The target is a phosphopantetheine-binding protein from Actinomycetes.

Target sequence: MDGTTSTAGNAGTDHNAGAGGTAGTAGPAPAPAPPTSADLRASVSAMIGTPPGEIAGDANLVLLGLGSLEMMRLVNRWRRQGLAIEFRDLAAEPTIDAWTERLASAGAKGSPGAKR

Starting binder: QESEEEKKKKSEKIRKEFKEEFLDPANEFLGDTGSVDLEELEAAFKFFEDEVIRKLDNIDEDTLEEELEKLKEEFQEFLDVLKEFLN

Backbone model:
């Protein structure tokens, strides 16, 4: 068990030295954030043609014309961005407001279910 | 009253035929994909099925065949996207 110093083989990965090696990061460039309600309205608008300003936050997006295919494409997109989102959660409440909350919660990288 | 019952029976028949021709075989096929999250898959199919039913409840008999063909094409595209989603 101790002989497993082999775990040290990853020192070259630089542990993300993330901050670009700079300690006082100026930080106006935040890490990618989960989609906001404005981002969601824009995405839905692009798929169904309704102007973003006409999409009420509590409107049922399915009744506005968002189909299963479009919803799955959004889920695929968000999962590729690293969001731990599930289709069943979005389908249960297909509204901008509900999705905004779900995506904000899913934006926490390192979710307990995220394993390597 | 008679036409409402006839429309309901027609809708039920179409849903049954769609289930037998497409959903049941797709479920068997997707069950063979191994480590698929079955709850996620079932939610996607249920959502799609509900969408189809709502469309069928709102169409006239005169457009039914055209809408059915469109739905079959959408279903195939749905399966393609779903397979990508589950990979």
């Amino acid at each position: 068990m101790d002989g497993t110093t082999s775990t040290a083989g990853n020192a070259g990965t630089d542990h993300n030295a993330g901050a670009g090696g700079t300690a006082g990061t100026a930080g106006p460039a935040p890490a990618p954030a989960p989609p906001t309600s404005a981002d969601l309205r824009a995405s839905v608008s692009a798929m169904i043609g309704t102007p973003p300003g006409e999409i009420a936050g509590d409107a049922n997006l399915v009744l506005l014309g968002l189909g299963s295919l479009e919803m799955m494409r959004l889920v695929n997109r968000w999962r590729r961005q690293g969001l731990a989102i599930e289709f069943r959660d979005l389908a249960a409440e297909p509204t901008i407001d509900a999705w905004t909350e779900r995506l904000a919660s899913a934006g926490a990288k390192g979710s307990p279910g995220a394993k390597r | 009253q008679e036409s409402e019952e006839e429309k309901k029976k027609k809708s039920e028949k179409i849903r049954k035929e769609f289930k037998e021709e497409f959903l049941d075989p797709a479920n068997e096929f997707l069950g063979d994909t191994g480590s698929v999250d079955l709850e996620e898959l079932e939610a996607a199919f249920k959502f799609f099925e509900d969408e189809v039913i709502r469309k069928l409840d709102n169409i006239d008999e005169d457009t039914l065949e055209e809408e059915l063909e469109k739905l079959k094409e959408e279903f195939q595209e749905f399966l393609d996207v779903l397979k990508e989603f589950l990979n």

All structures and binding effects described here are computed predictions, not measurements.

## Variant 1: F47K

The starting binder has no reliable docked position, so its residues have no contacts we can assign. This change replaces an aromatic ring in its second helix with a lysine. The variant ranks lower, and it has no reliable position either.

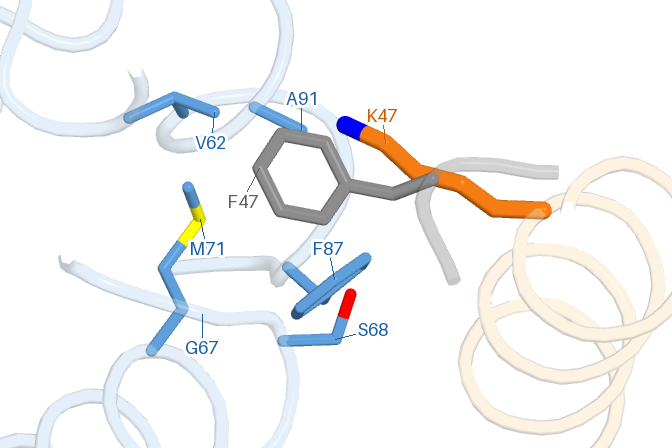
F47K near target V62, M71 and F87, with the old side chain gray, the new one orange and target residues blue. Only one of the repeated predictions is pictured each time, with dashes for its possible hydrogen bonds; only those that persist from model to model count as bonds in the text.

## Variant 2: E39R, E40T, F78Y, F85E

Two acids in the binder's helix 2 change along with two phenylalanines in helix 3. Predicted affinity falls. The docking stays uncertain, and we cannot separate the four effects.

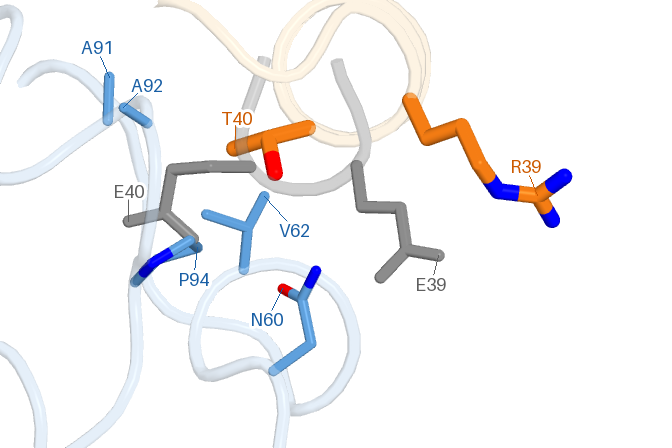
E40T and E39R, superposed near target V62, A91 and A92.

## Variant 3: E40K, F47M, E51L, F78I

Here helix 2 loses two acids, and a phenylalanine in each of helices 2 and 3 becomes aliphatic. The result is a poorer predicted binder, again without a defined interface.

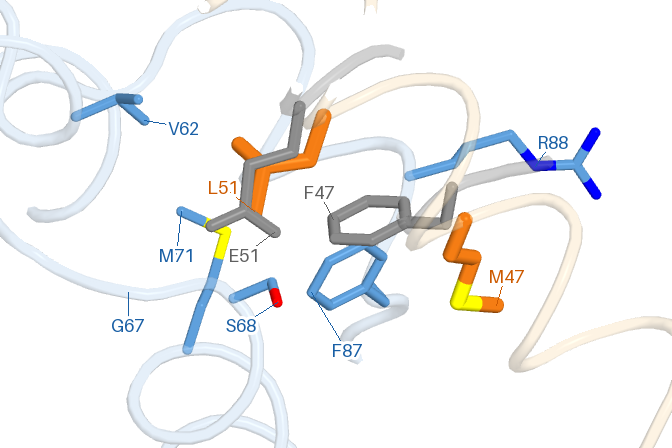
F47M and E51L, superposed near target V62, S68 and F87.

## Variant 4: E40W, F47V, R54M, L82V

Two charged residues in helix 2 turn hydrophobic, while binder F47 and L82 shrink to valine. Together these changes are predicted to impair binding. No convincing pose emerges to explain why.

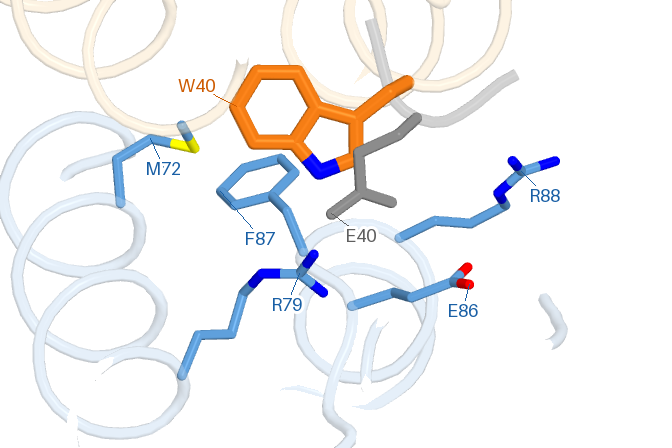
E40W near target M72, E86 and F87.

## Variant 5: V81H

A small hydrophobic side chain in helix 3 becomes a larger, polar ring. This variant ranks below the start, and its placement remains unresolved.

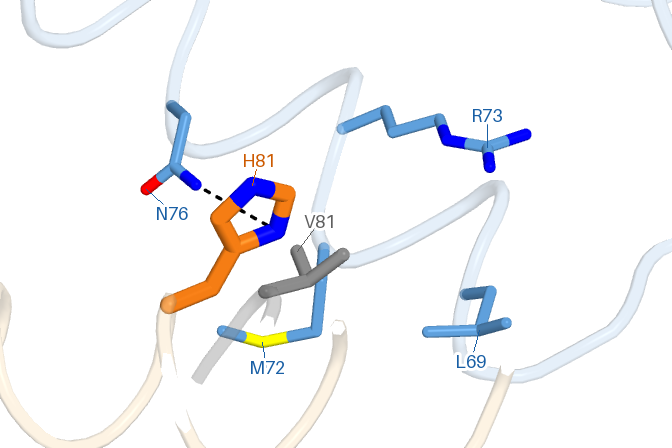
V81H near target L69, M72, R73 and N76.

## Variant 6: F78I

One of the changes from variant 3 now appears alone, putting a branched side chain in helix 3. Predicted affinity drops, with no trustworthy contacts to account for it.

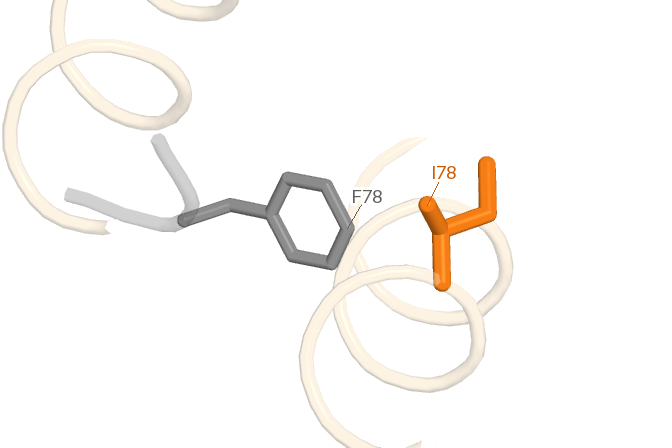
F78I in superposition, with no target residue close enough to draw.

## Variant 7: R54Y

A positive charge late in helix 2 gives way to an aromatic ring. This is a poorer predicted binder than the start, and it still does not settle on the target.

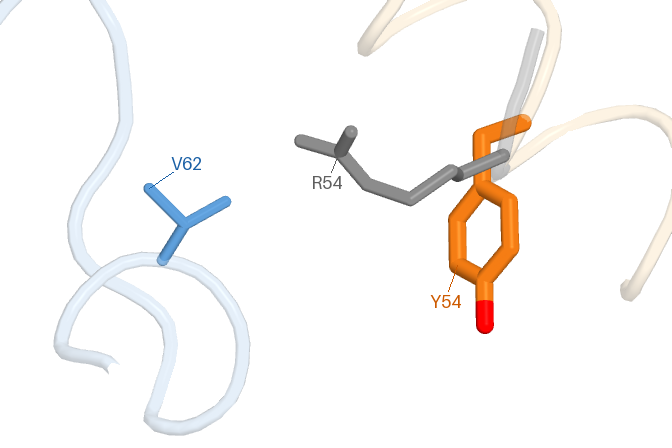
R54Y near target V62.

## Variant 8: A43L, F47M, E77D, F78L

Binder A43 grows to leucine, two phenylalanines lose their rings, and an acid in helix 3 shortens. The ranking is essentially unchanged. The pose is still uncertain, and the start remains the running best.

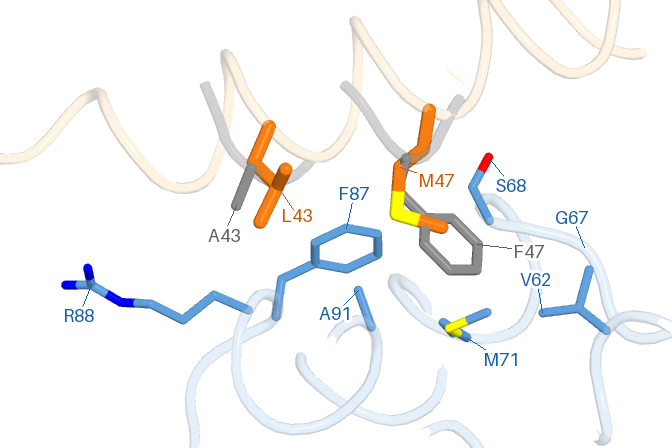
F47M and A43L near target V62, M71, F87 and R88.

## Variant 9: P25R, D37H, E40D, A43L

The changes fall at binder P25 in helix 1, D37 in a loop, and E40 and A43 in helix 2. The modelled interface improves greatly, and all four are carried forward in the new running best.

We now have a well-defined pose. Binder D40 forms a salt bridge with target R88, hydrogen bonds to the backbone of F87 and R88, and lies against F87 and E86, despite the latter's like charge. Binder L43 rests on target F87 and R88, while R25 and H37 make no consistent contact. D40 and L43 therefore look like the useful pair, but neither is isolated here, and L43 was not enough in variant 8.

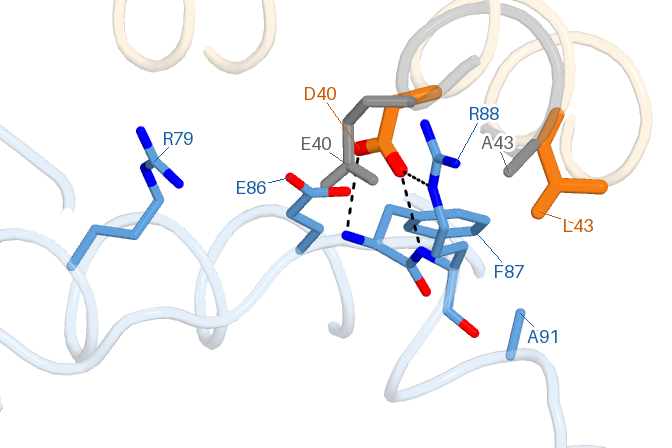
E40D and A43L near target E86, F87 and R88.

## Variant 10: E39D, D40E, E61D, V81D

Binder E39 and D40 both pair with target R88, and the loop residue E61 has no steady partner. Binder V81, in helix 3, sits against target L69, M72 and R73, with a hydrogen bond from its backbone to N76.

Predicted affinity falls steeply, and the defined pose is lost. The three acid swaps keep their charge but alter their reach, and D81 brings a charge to a largely hydrophobic contact. Either could be responsible.

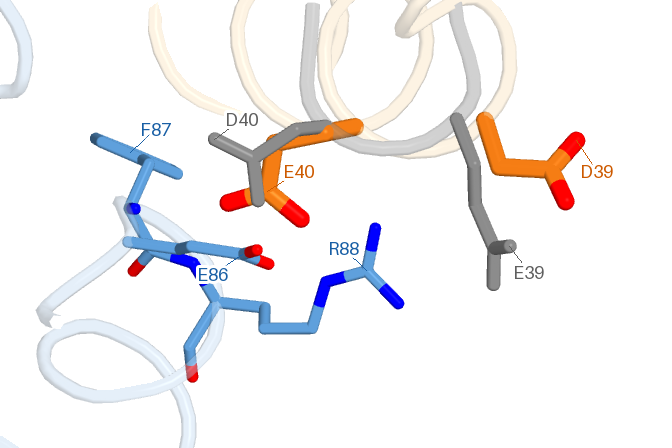
D40E and E39D, superposed near target E86, F87 and R88.

## Variant 11: D40I, E77K, F78V, E84A

Binder D40, E77 and E84 form salt bridges with target R88, R73 and R80 respectively, and binder F78 covers target S68 and L69. The variant ranks far lower and no longer docks reliably. Removing three acids that face arginines is a plausible cause, though the smaller side chain at 78 may contribute.

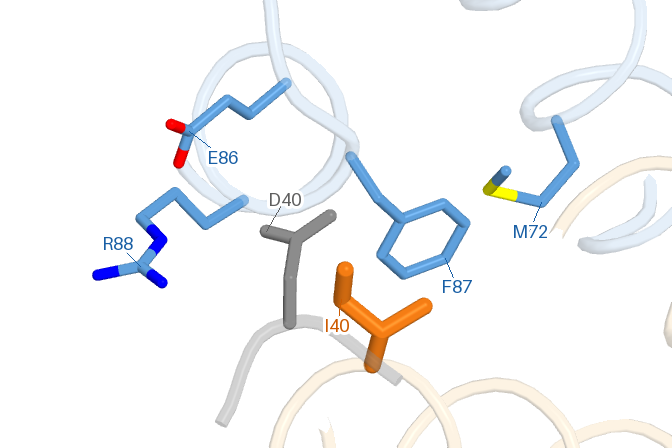
D40I, superposed near target E86, F87 and R88.

## Variant 12: L43V

This change shortens the binder leucine that rests on target F87 and R88. The modelled interface deteriorates sharply.

V43 still touches both residues, but contacts shift elsewhere. Binder F47 gains target V62 and binder F48 gains S68, while binder A44, E51 and F78 lose their packing on target M72, S68 and L69 respectively. Leucine's extra reach may set how the helix seats, although the local contacts do not explain so large a loss.

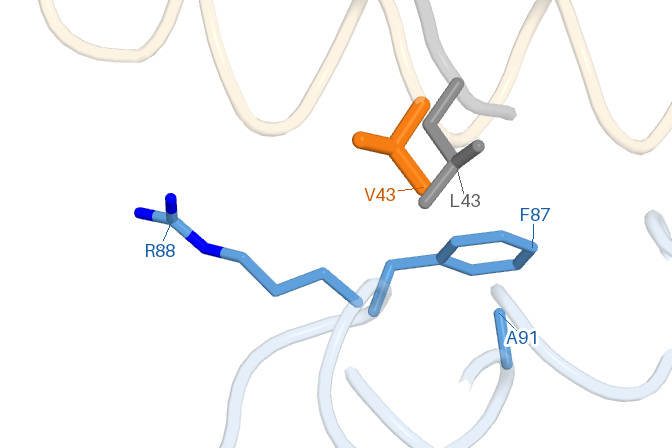
L43V near target F87, R88 and A91.

## Variant 13: E77L

Binder E77 lies against target L69 and R73 and forms a salt bridge with the arginine. Leucine here is predicted to impair binding. It keeps the L69 contact but loses R73, and binder D40 and A44 also give up some packing. Hydrophobic contact apparently does not make up for the charge pair.

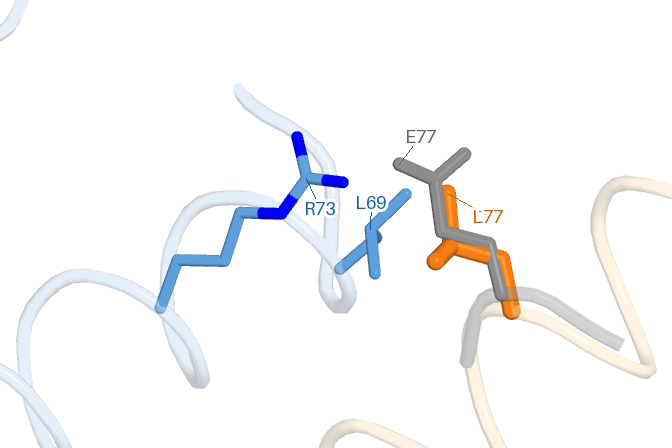
E77L near target L69 and R73.

## Variant 14: F78M

The ring of binder F78 lies over target S68 and L69. With methionine, predicted affinity holds about level, and the running best keeps its phenylalanine. M78 touches only L69, and binder F47 loses target M71. A long hydrophobic side chain seems able to stand in for the ring.

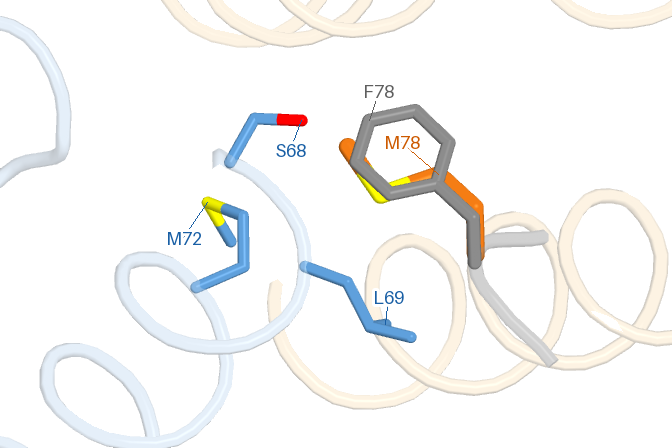
F78M near target S68, L69 and M72.

## Variant 15: A44W, E51N, F78N, V81E

In helix 2, binder A44 fits against target M72 and F87, while E51 touches target G67 and hydrogen bonds to S68. In helix 3, F78 and V81 share target L69.

This is a far poorer predicted binder, with no dependable pose. Tryptophan may crowd the alanine's site, and two hydrophobic contacts turn polar, but no single change can be blamed.

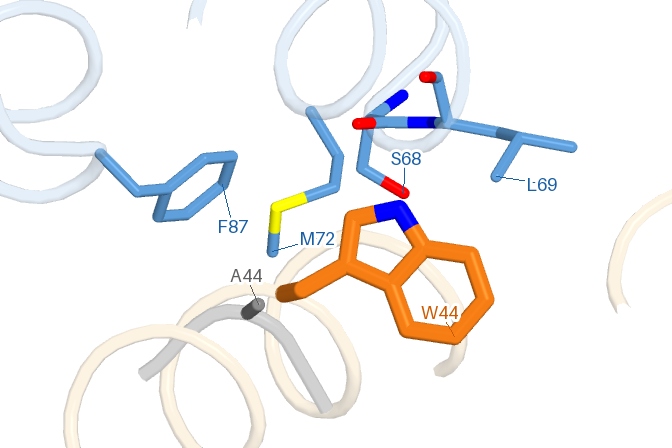
A44W near target S68, L69, M72 and F87.

## Variant 16: E84L

Binder E84, late in helix 3, leans on target N76 and pairs with R80. Predicted affinity falls a long way. Leucine only grazes N76 and cannot form the salt bridge, and binder D40, A44 and F47 each lose a contact. The charge pair probably helps hold the whole binder in register.

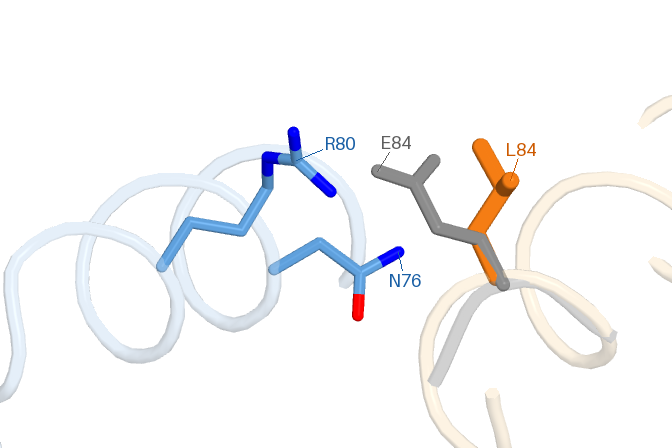
E84L near target N76 and R80.

## Variant 17: E51N

Binder E51 lies against target G67 and S68, hydrogen bonding to both the backbone and side chain of the serine. With asparagine, the design ranks much lower.

N51 merely brushes G67. The backbone of binder A44 gains a hydrogen bond to target S68, but A44 loses M72 and binder D40 loses F87. The shorter, neutral side chain probably cannot reach the start of the target helix, where an acid suits the exposed backbone amides.

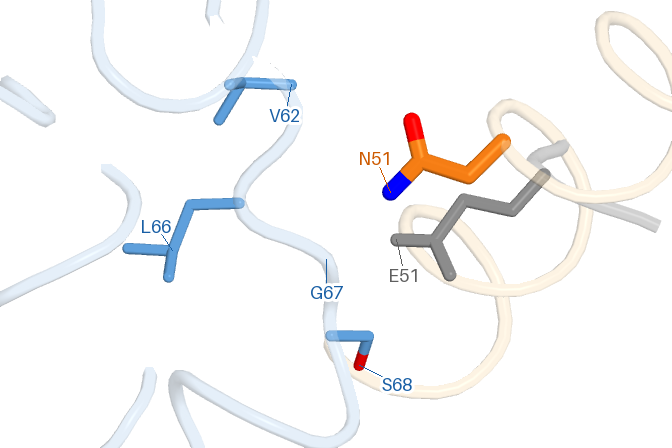
E51N near target V62, G67 and S68.

## Variant 18: E74R

Binder E74, in helix 3, makes only glancing contact with target L69. Reversing its charge improves the modelled interface, and this variant becomes the running best.

R74 lies along L69 and forms a salt bridge with target E70, so a likely repulsion becomes an attraction. Binder A44 and F48 gain contacts with target S68, and binder D40 gains packing on R88 while losing its hydrogen bond to the F87 backbone. Binder E51 loses its hold on target G67 and the S68 backbone, so those particular contacts seem dispensable in this setting.

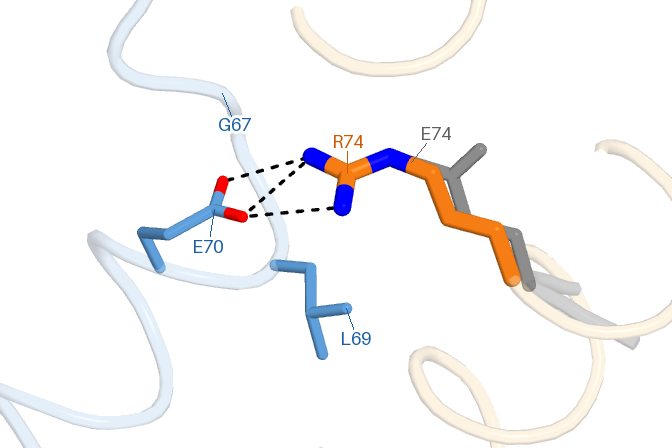
E74R near target G67, L69 and E70.

## The final design

Variant 18 is the best overall. It carries P25R, D37H, E40D, A43L and E74R, has a confidently predicted interface, and ranks far above the start.

Final binder: QESEEEKKKKSEKIRKEFKEEFLDRANEFLGDTGSVHLEDLELAFKFFEDEVIRKLDNIDEDTLEEELEKLKERFQEFLDVLKEFLN

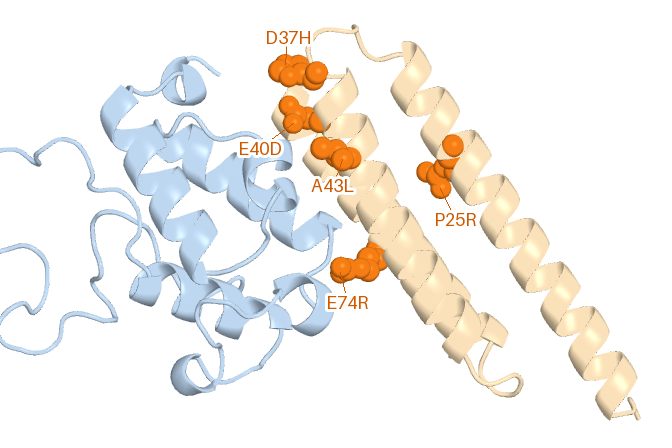
The final complex, with the target pale blue, the binder pale orange and side chains that differ from the start as orange spheres.

## What this target wants

The predictions favor two helices that present a hydrophobic face bordered by complementary charges. On binder helix 2, L43 and A44 meet target F87, F48 meets S68, and F47 spans V62, M71, F87 and A91. On helix 3, F78, V81, L82 and F85 cover target L69, M72 and V75 between them. Position 43 prefers leucine to valine, and 78 accepts phenylalanine or methionine. The case for the rest of this face rests mainly on modelled contacts.

Around it, the predictions favor acids facing the target's arginines: binder E39 and D40 at R88, E77 at R73 and E84 at R80. Target E70 is best met by arginine at binder 74. Glutamate at 51 is strongly preferred to asparagine, although it is not among the final design's main contacts.

They argue against replacing the acids at 77 or 84 with leucine, or shortening 43 or 51. Bulk at 44 and polar side chains at 78 or 81 also look risky, though in a well-docked binder these were tried only alongside other changes.